Designing a minibinder against a Sorangium cellulosum sigma factor domain protein

The target is the RNA polymerase sigma factor 70 region 4 type 2 domain-containing protein from Sorangium cellulosum: MSERAPGELTVEALYDAHADYVYRSLRRLGVVEANLPDALQEVFVVVHRRLGEFHAHAYVKQWLFVIALRVARNSRRTLVRRKPEREALAAGVDPDSLAAERSDGPFERAARAEEIRLFYSLLETLDDDKREVFVLAELEQMSVPEIADTLSLNVNTVYSRLRAARQAFERALSRCRAQQNMGSPR

The starting binder has 64 residues: MRRLERALIHVLEEPLEERIDRIRAAGGGDDPETKKKVRKAVRRFLKLMKRLFDVLDEADRESR

A model of the two together, with the target as the first chain:
């Protein structure tokens, strides 16, 4: 049933266009696998409530990311599994299918999915605070002042935390490669 | 093998593309300031990728 005027953005349209992006963002922000379907649904519940605040010329992905961040912070505090009835909304979003958004063949899509999963495993080694600043800086390409506004931190705290986050990520990357080298003695 | 390098590229390239799209949308495309901002974004990405690949190269040397 249509409840919208022609040309107006709807929650359904935003879901169809961006659910994969939001799911990926939630995972990158540390939402555990068991909570991802419910977290995705919660993001779009918030979108529904706030759709009237959104302007068509705004950067929709950044707006969705900020909502996802708030949901992710709440989800990280909640360890109780949500009821299955909300999983239907997220059932069509497979984390591995995020690599399938590209126009690659089936073999390349499978290889890309494995590579993306490997990257996520590196992010999982970071503390929540470090992961958040790393994601905002490197994956959302935000400046330090923008990150400070988003996280309600002063700029010096963001700069220091980002430096520590980069170092932690580099250590995780080095350990991952060293582990691979031990498994390949040639 | 280059699996970890490909993982870095695949995940980090999309944010660069999105940033470039935002810069061009804000500036109208082809003006000198828009081109300068695009070049800066690309340079930042390449610097990041070089840094991460250097970490991998160092790990390889320490394993031998």
């Amino acid at each position: 049933m249509s409840e919208r005027a022609p040309g107006e953005l709807t929650v359904e349209a935003l879901y169809d266009a961006h659910a994969d992006y939001v799911y990926r963002s939630l995972r990158r922000l540390g939402v555990v696998e068991a909570n991802l379907p419910d977290a995705l649904q919660e993001v779009f519940v918030v979108v529904h409530r706030r759709l009237g605040e959104f302007h068509a010329h705004a950067y929709v992905k950044q707006w969705l990311f900020v909502i996802a961040l708030r949901v992710a912070r709440n989800s990280r505090r909640t360890l109780v599994r949500r009821k299955p009835e909300r999983e239907a909304l997220a059932a069509g979003v497979d984390p591995d299918s995020l690599a399938a958004e590209r126009s690659d063949g089936p073999f390349e899509r499978a290889a890309r999915a494995e590579e993306i999963r490997l990257f996520y495993s590196l992010l999982e080694t970071l503390d929540d605070d470090k992961r958040e600043v790393f994601v905002l800086a490197e994956l959302e390409q935000m400046s330090v002042p923008e990150i400070a506004d988003t996280l309600s931190l002063n700029v010096n705290t963001v700069y220091s935390r980002l430096r520590a986050a980069r170092q932690a990520f580099e250590r995780a990357l080095s350990r991952c490669r060293a582990q691979q080298n031990m498994g390949s003695p040639r | 093998m280059r699996r970890l390098e490909r993982a870095l590229i695949h995940v980090l390239e999309e944010p660069l593309e999105e940033r470039i799209d935002r810069i061009r949308a804000a500036g109208g495309g082809d003006d000198p300031e828009t081109k300068k901002k695009v070049r800066k974004a690309v340079r930042r990405f390449l610097k990041l990728m070089k840094r991460l690949f250097d970490v991998l190269d160092e790990a390889d040397r320490e394993s031998r």

The site is mostly helical. The binder's first helix runs along target Glu115, Phe119 and Leu139 toward Tyr59 and Lys61, while its second lies against target Glu138, Leu173 and Arg177. All structures and binding outcomes here come from computation, and none is measured. Each trial is compared with the best design so far, and a change is carried forward only if it improves on that design.

Trial 1. Is Val11Ile tolerated without loss of predicted affinity? Result: No, predicted affinity falls. In the first helix, valine rests against target Ile116 and Phe119, whereas isoleucine keeps only Phe119. Binder His10 also loses its hold on target Glu115. The bulkier branched side chain may sit awkwardly here and disturb its neighbour.

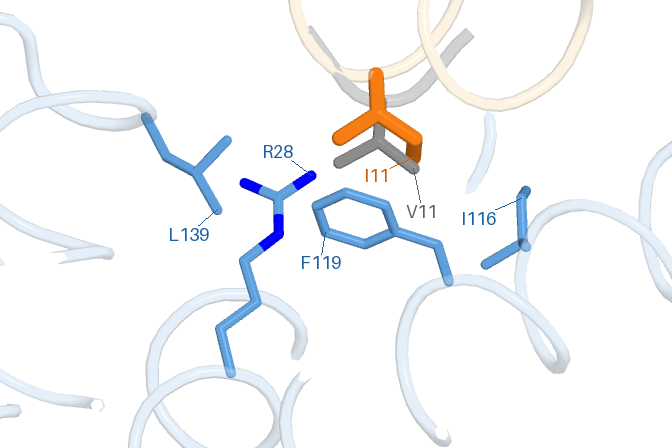
Val11Ile is shown near target Arg28, Ile116, Phe119 and Leu139, with the old side chain gray, the new one orange and target residues blue. The close-ups each come from a single predicted structure, whose polar contacts are dashed; the text goes by what most predictions agree on, which may be fewer bonds.

Trial 2. What does Ala7Val do to the interaction? Result: Nothing notable; the modelled interaction holds. Valine keeps alanine's contact with target Glu115 and also reaches Phe119, but binder Arg6 and His10 stop packing against Glu115. The gains and losses may cancel.

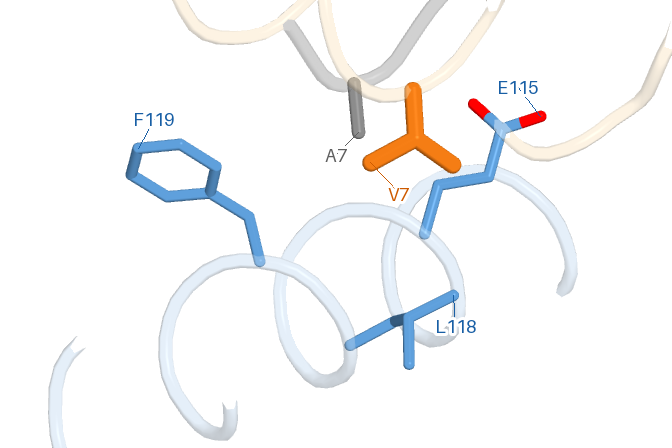
Ala7Val is shown with target Glu115, Leu118 and Phe119.

Trial 3. Can we order Arg22Asp without worrying about losing binding? Result: Yes, binding is predicted to improve, and the change is kept. Late in the first helix, arginine lies against target Tyr59 and hydrogen-bonds to the Glu140 backbone. Aspartate gives up both and only grazes target Lys61, so added contact cannot explain the gain. A negative charge plausibly suits the surroundings of that lysine better than a positive one.

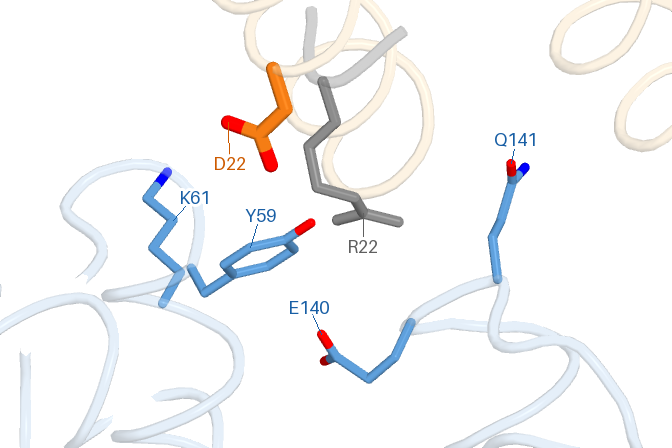
Arg22Asp is shown with target Tyr59, Lys61, Glu140 and Gln141.

Trial 4. If a binder differs from the best design so far only by Glu18Asp, how does its affinity compare? Result: Predicted affinity is higher, and Asp18 is carried forward. Glutamate forms a salt bridge with target Arg24, while aspartate bridges to both Arg24 and Lys61 and nestles against Tyr21. Binder Asp21 now pairs with Lys61 too, and binder Asp22 meets target Tyr59 and the Val60 backbone. The shorter acid seems to let this end of the helix settle against the basic patch.

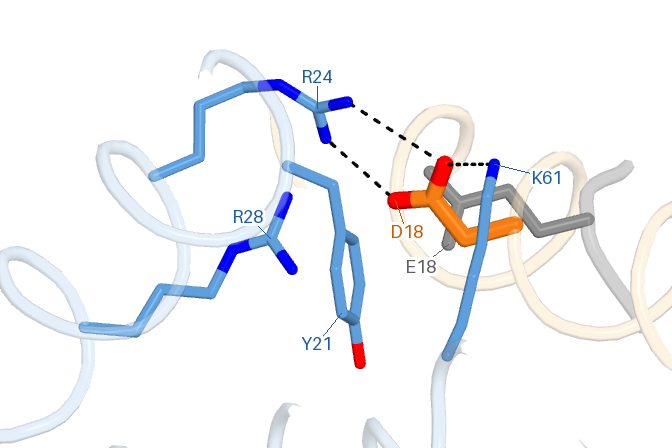
Glu18Asp is shown with target Tyr21, Arg24, Arg28 and Lys61.

Trial 5. Does predicted affinity survive Leu48Phe? Result: No, it drops. In the second helix, leucine touches target Glu138, and phenylalanine adds Phe134. Yet binder Asp18, Asp21 and Asp22 lose their respective contacts with target Tyr21, Lys61 and Val60. Those distant losses may outweigh the new aromatic contact.

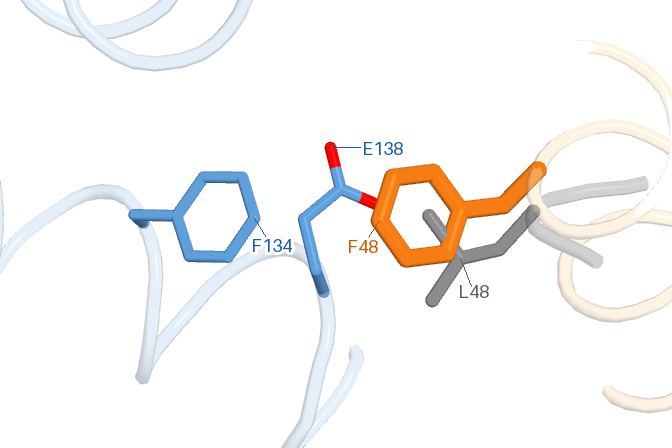
Leu48Phe is shown with target Phe134 and Glu138.

Trial 6. How does Arg19Leu affect the interaction? Result: The predicted interaction is far weaker. Arginine, in the first helix, lies against target Tyr59; with leucine, the binder has no reliable modelled placement. Arginine's reach or charge may matter beside this polar surface, but the lost contact alone does not explain so large a fall.

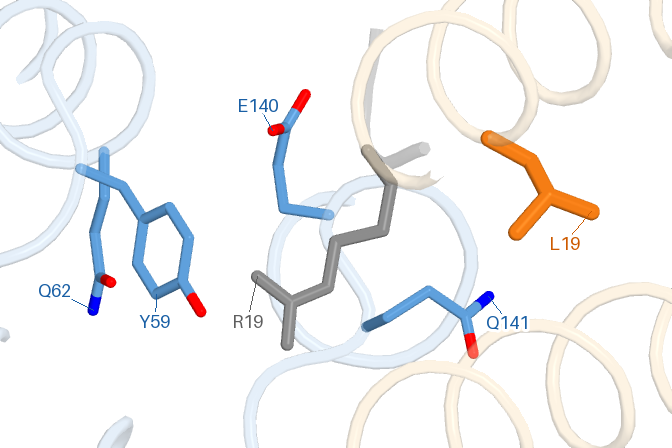
Arg19Leu is shown with target Tyr59, Gln62, Glu140 and Gln141.

Trial 7. Could we order Pro15Ala and expect to keep binding? Result: Yes, binding is expected to improve, and Ala15 joins the best design so far. Proline touches target Arg28 and Leu139, and alanine retains only Leu139. Farther off, binder Ala7 gains target Leu118 and binder Arg2 gains Gln180. Proline lacks the backbone hydrogen that a helix uses for bonding, so alanine probably allows a more regular first helix.

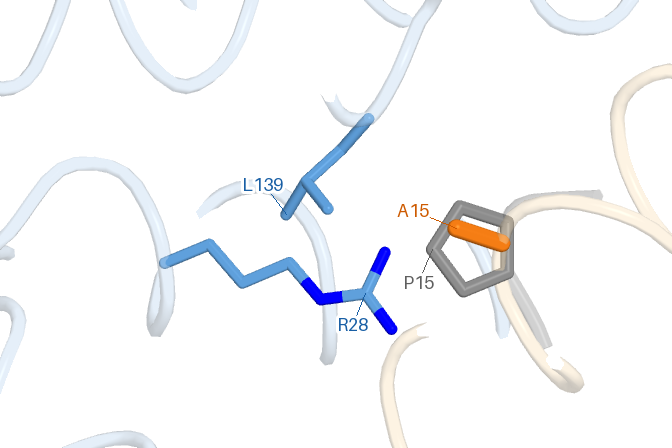
Pro15Ala is shown with target Arg28 and Leu139.

Trial 8. With Leu8Met as the only difference, how does affinity compare? Result: Predicted affinity is roughly unchanged, so leucine stays. Both side chains extend from the first helix to target Phe119 and Leu173. Methionine is nonpolar and similar in size, which likely makes it a fair substitute.

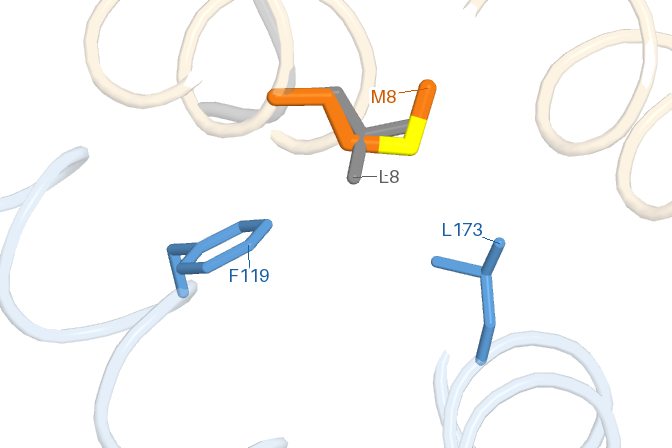
Leu8Met is shown with target Phe119 and Leu173.

Trial 9. Is Leu8Gln tolerated? Result: No, predicted affinity declines. Glutamine reaches the same target residues, Phe119 and Leu173, though binder Leu12 loses Phe119. Since leucine and methionine both serve, the likely cost is placing a polar amide against an oily surface that cannot replace its hydrogen bonds to water.

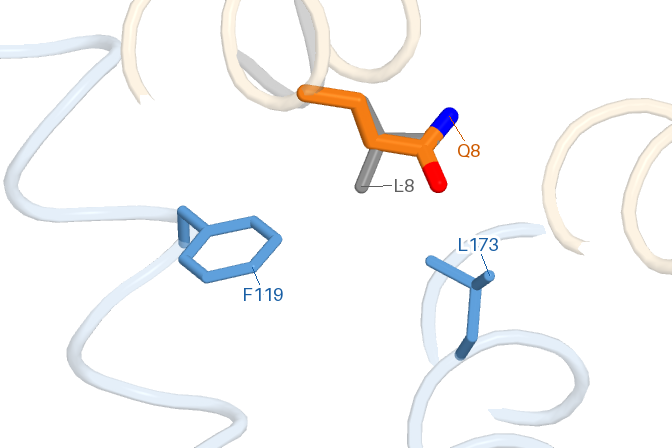
Leu8Gln is shown with target Phe119 and Leu173.

Trial 10. What does Leu12Tyr do to the interaction? Result: The modelled interaction is about as strong. One turn along the helix, tyrosine keeps leucine's contact with target Phe119, extends to Leu139 and hydrogen-bonds to Glu138. However, binder Arg44 loses its bond to the target Gln141 backbone and approaches the like-charged Arg166, perhaps offsetting the gain.

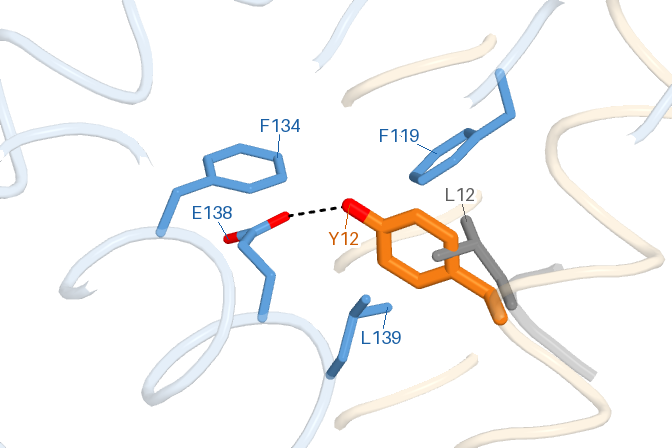
Leu12Tyr is shown with target Phe119, Phe134, Glu138 and Leu139.

Trial 11. Can we order Arg2Glu without risking binding? Result: Yes, binding is predicted to hold steady. At the binder's tip, arginine hydrogen-bonds to target Gln180 and Asn181 but sits near the positive Arg177 and Arg186. Glutamate makes no lasting contact, so attraction and repulsion may be disappearing together.

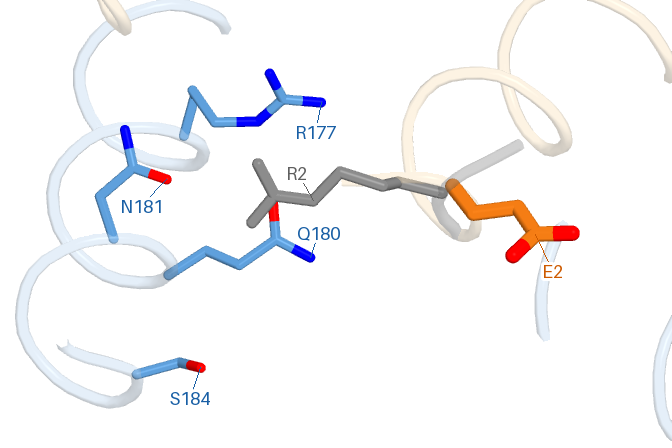
Arg2Glu is shown with target Arg177, Gln180, Asn181 and Ser184.

Trial 12. Imagine a version carrying Val11Glu: how does its affinity compare? Result: Predicted affinity is comparable. Glutamate loses valine's contact with target Ile116 and keeps Phe119, adding a salt bridge to Arg28 and a hydrogen bond to Tyr120. Isoleucine also lost Ile116 but found no polar partners, which may explain their different outcomes.

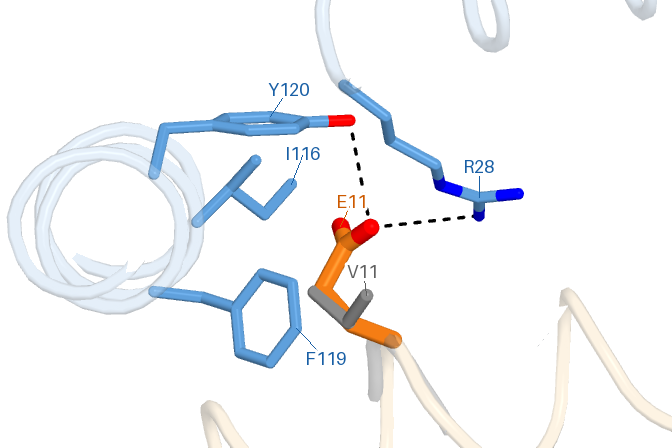
Val11Glu is shown with target Arg28, Ile116, Phe119 and Tyr120.

Trial 13. Is Leu48Phe tolerated now that the binder has Ala15? Result: Yes, predicted affinity is about unchanged, and leucine stays. Phenylalanine again adds target Phe134 to Glu138, but this time the binder's aspartates keep their contacts. The earlier penalty may depend on the rest of the design; in neither setting does the ring bring a benefit.

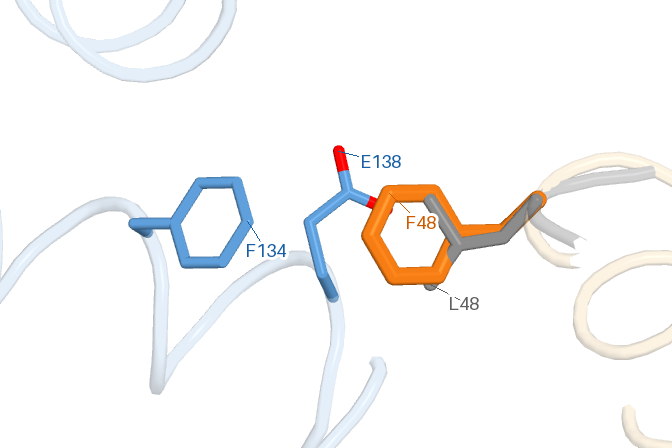
Leu48Phe is shown with target Phe134 and Glu138.

Trial 14. What does Arg44Pro do to the interaction? Result: Little changes in predicted binding. From the second helix, arginine hydrogen-bonds to the backbone of target Ala137 and Gln141, whereas proline merely rests against Gln141. Binder Phe45 gains target Leu139 and binder His10 bonds to Arg112. These may compensate, though the contacts do not explain why a helix tolerates proline here.

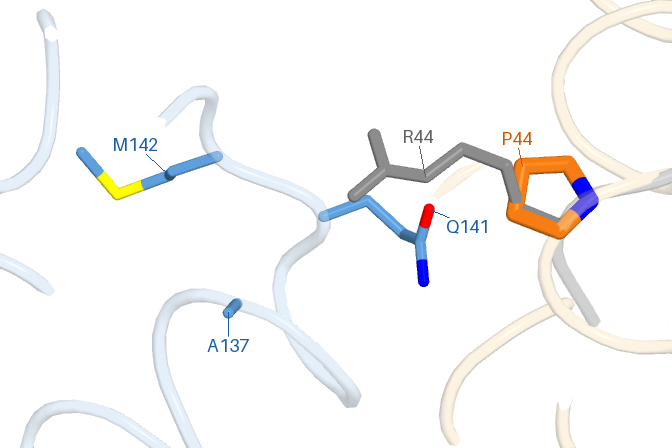
Arg44Pro is shown with target Ala137, Gln141 and Met142.

Trial 15. Is Asp18Tyr safe to order? Result: No, binding is predicted to drop. Tyrosine still lies against target Tyr21 and Lys61 and hydrogen-bonds to Arg24, but aspartate's salt bridges are gone, as is the one from binder Asp21 to Lys61. Taken with the glutamate result, this suggests that both charge and short length matter.

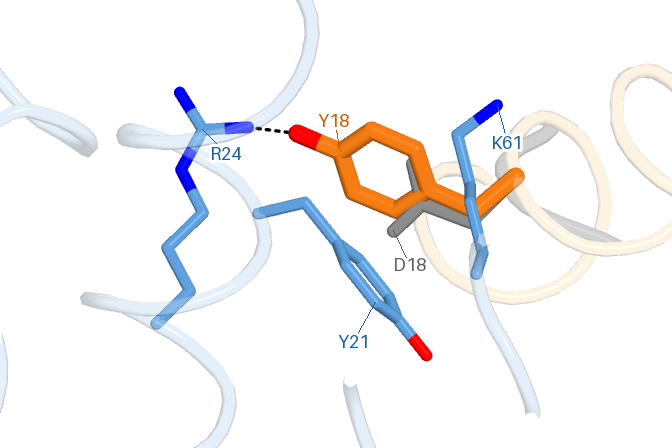
Asp18Tyr is shown with target Tyr21, Arg24 and Lys61.

Trial 16. How does affinity compare if only Arg3Tyr is changed? Result: Predicted affinity is similar. At the start of the first helix, arginine touches target Leu118. Tyrosine also covers Glu114 and Glu115 and bonds to the Glu114 backbone, but binder Arg2 slips from target Arg177 and Gln180. This looks like an even trade.

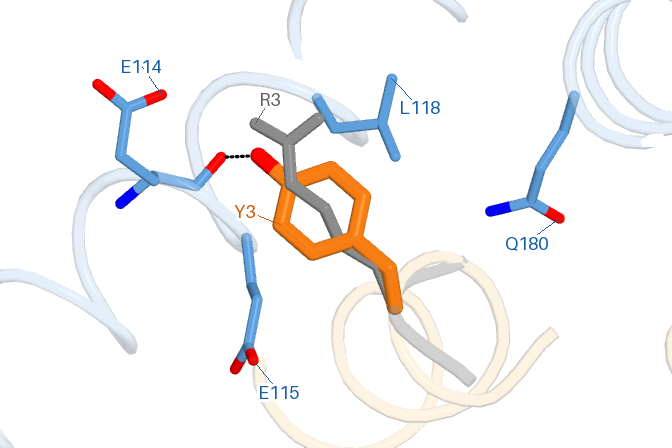
Arg3Tyr is shown with target Glu114, Glu115, Leu118 and Gln180.

Trial 17. Is Ala26Val tolerated? Result: Yes, with predicted affinity essentially unchanged. At the end of the first helix, alanine touches target Tyr59, and valine adds Ala58. Extra nonpolar contact at this edge apparently counts for little.

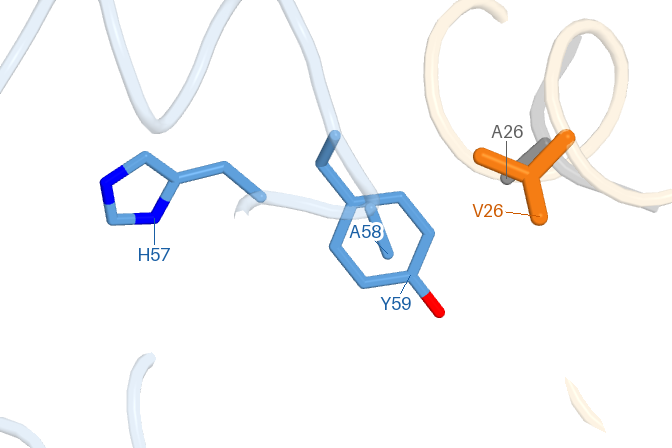
Ala26Val is shown with target His57, Ala58 and Tyr59.

The best design overall carries Pro15Ala/Glu18Asp/Arg22Asp. Its interface is modelled with confidence, and it is predicted to bind far better than the starting design: MRRLERALIHVLEEALEDRIDDIRAAGGGDDPETKKKVRKAVRRFLKLMKRLFDVLDEADRESR

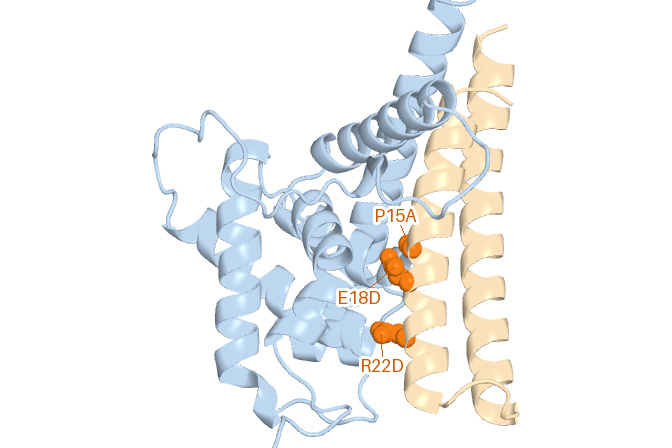
The whole final complex shows the target in pale blue, the binder in pale orange and the side chains that differ from the start as orange spheres.

What does this target want from a binder? The predictions favor short acidic side chains at binder positions 18 and 22, which join Asp21 in facing the basic patch around target Arg24 and Lys61. They also favor keeping Arg19 beside target Tyr59, and alanine over proline at position 15.

Against target Phe119 and Leu173, the predictions favor leucine or methionine at binder position 8, with valine or glutamate nearby at 11. Binder Leu4, Leu52, Val55 and Leu56 also cover target Leu173, and binder Glu5 and Asp60 pair with Arg177, although no trial tests these residues.

The changes to avoid, by these predictions, are leucine at binder position 19 above all, then tyrosine at 18, glutamine at 8 and isoleucine at 11. Phenylalanine at 48 is neutral at best. Positions 2, 3, 7, 12, 26 and 44 accept the substitutions tried without gain, so reaching more of the target is not enough to improve predicted binding.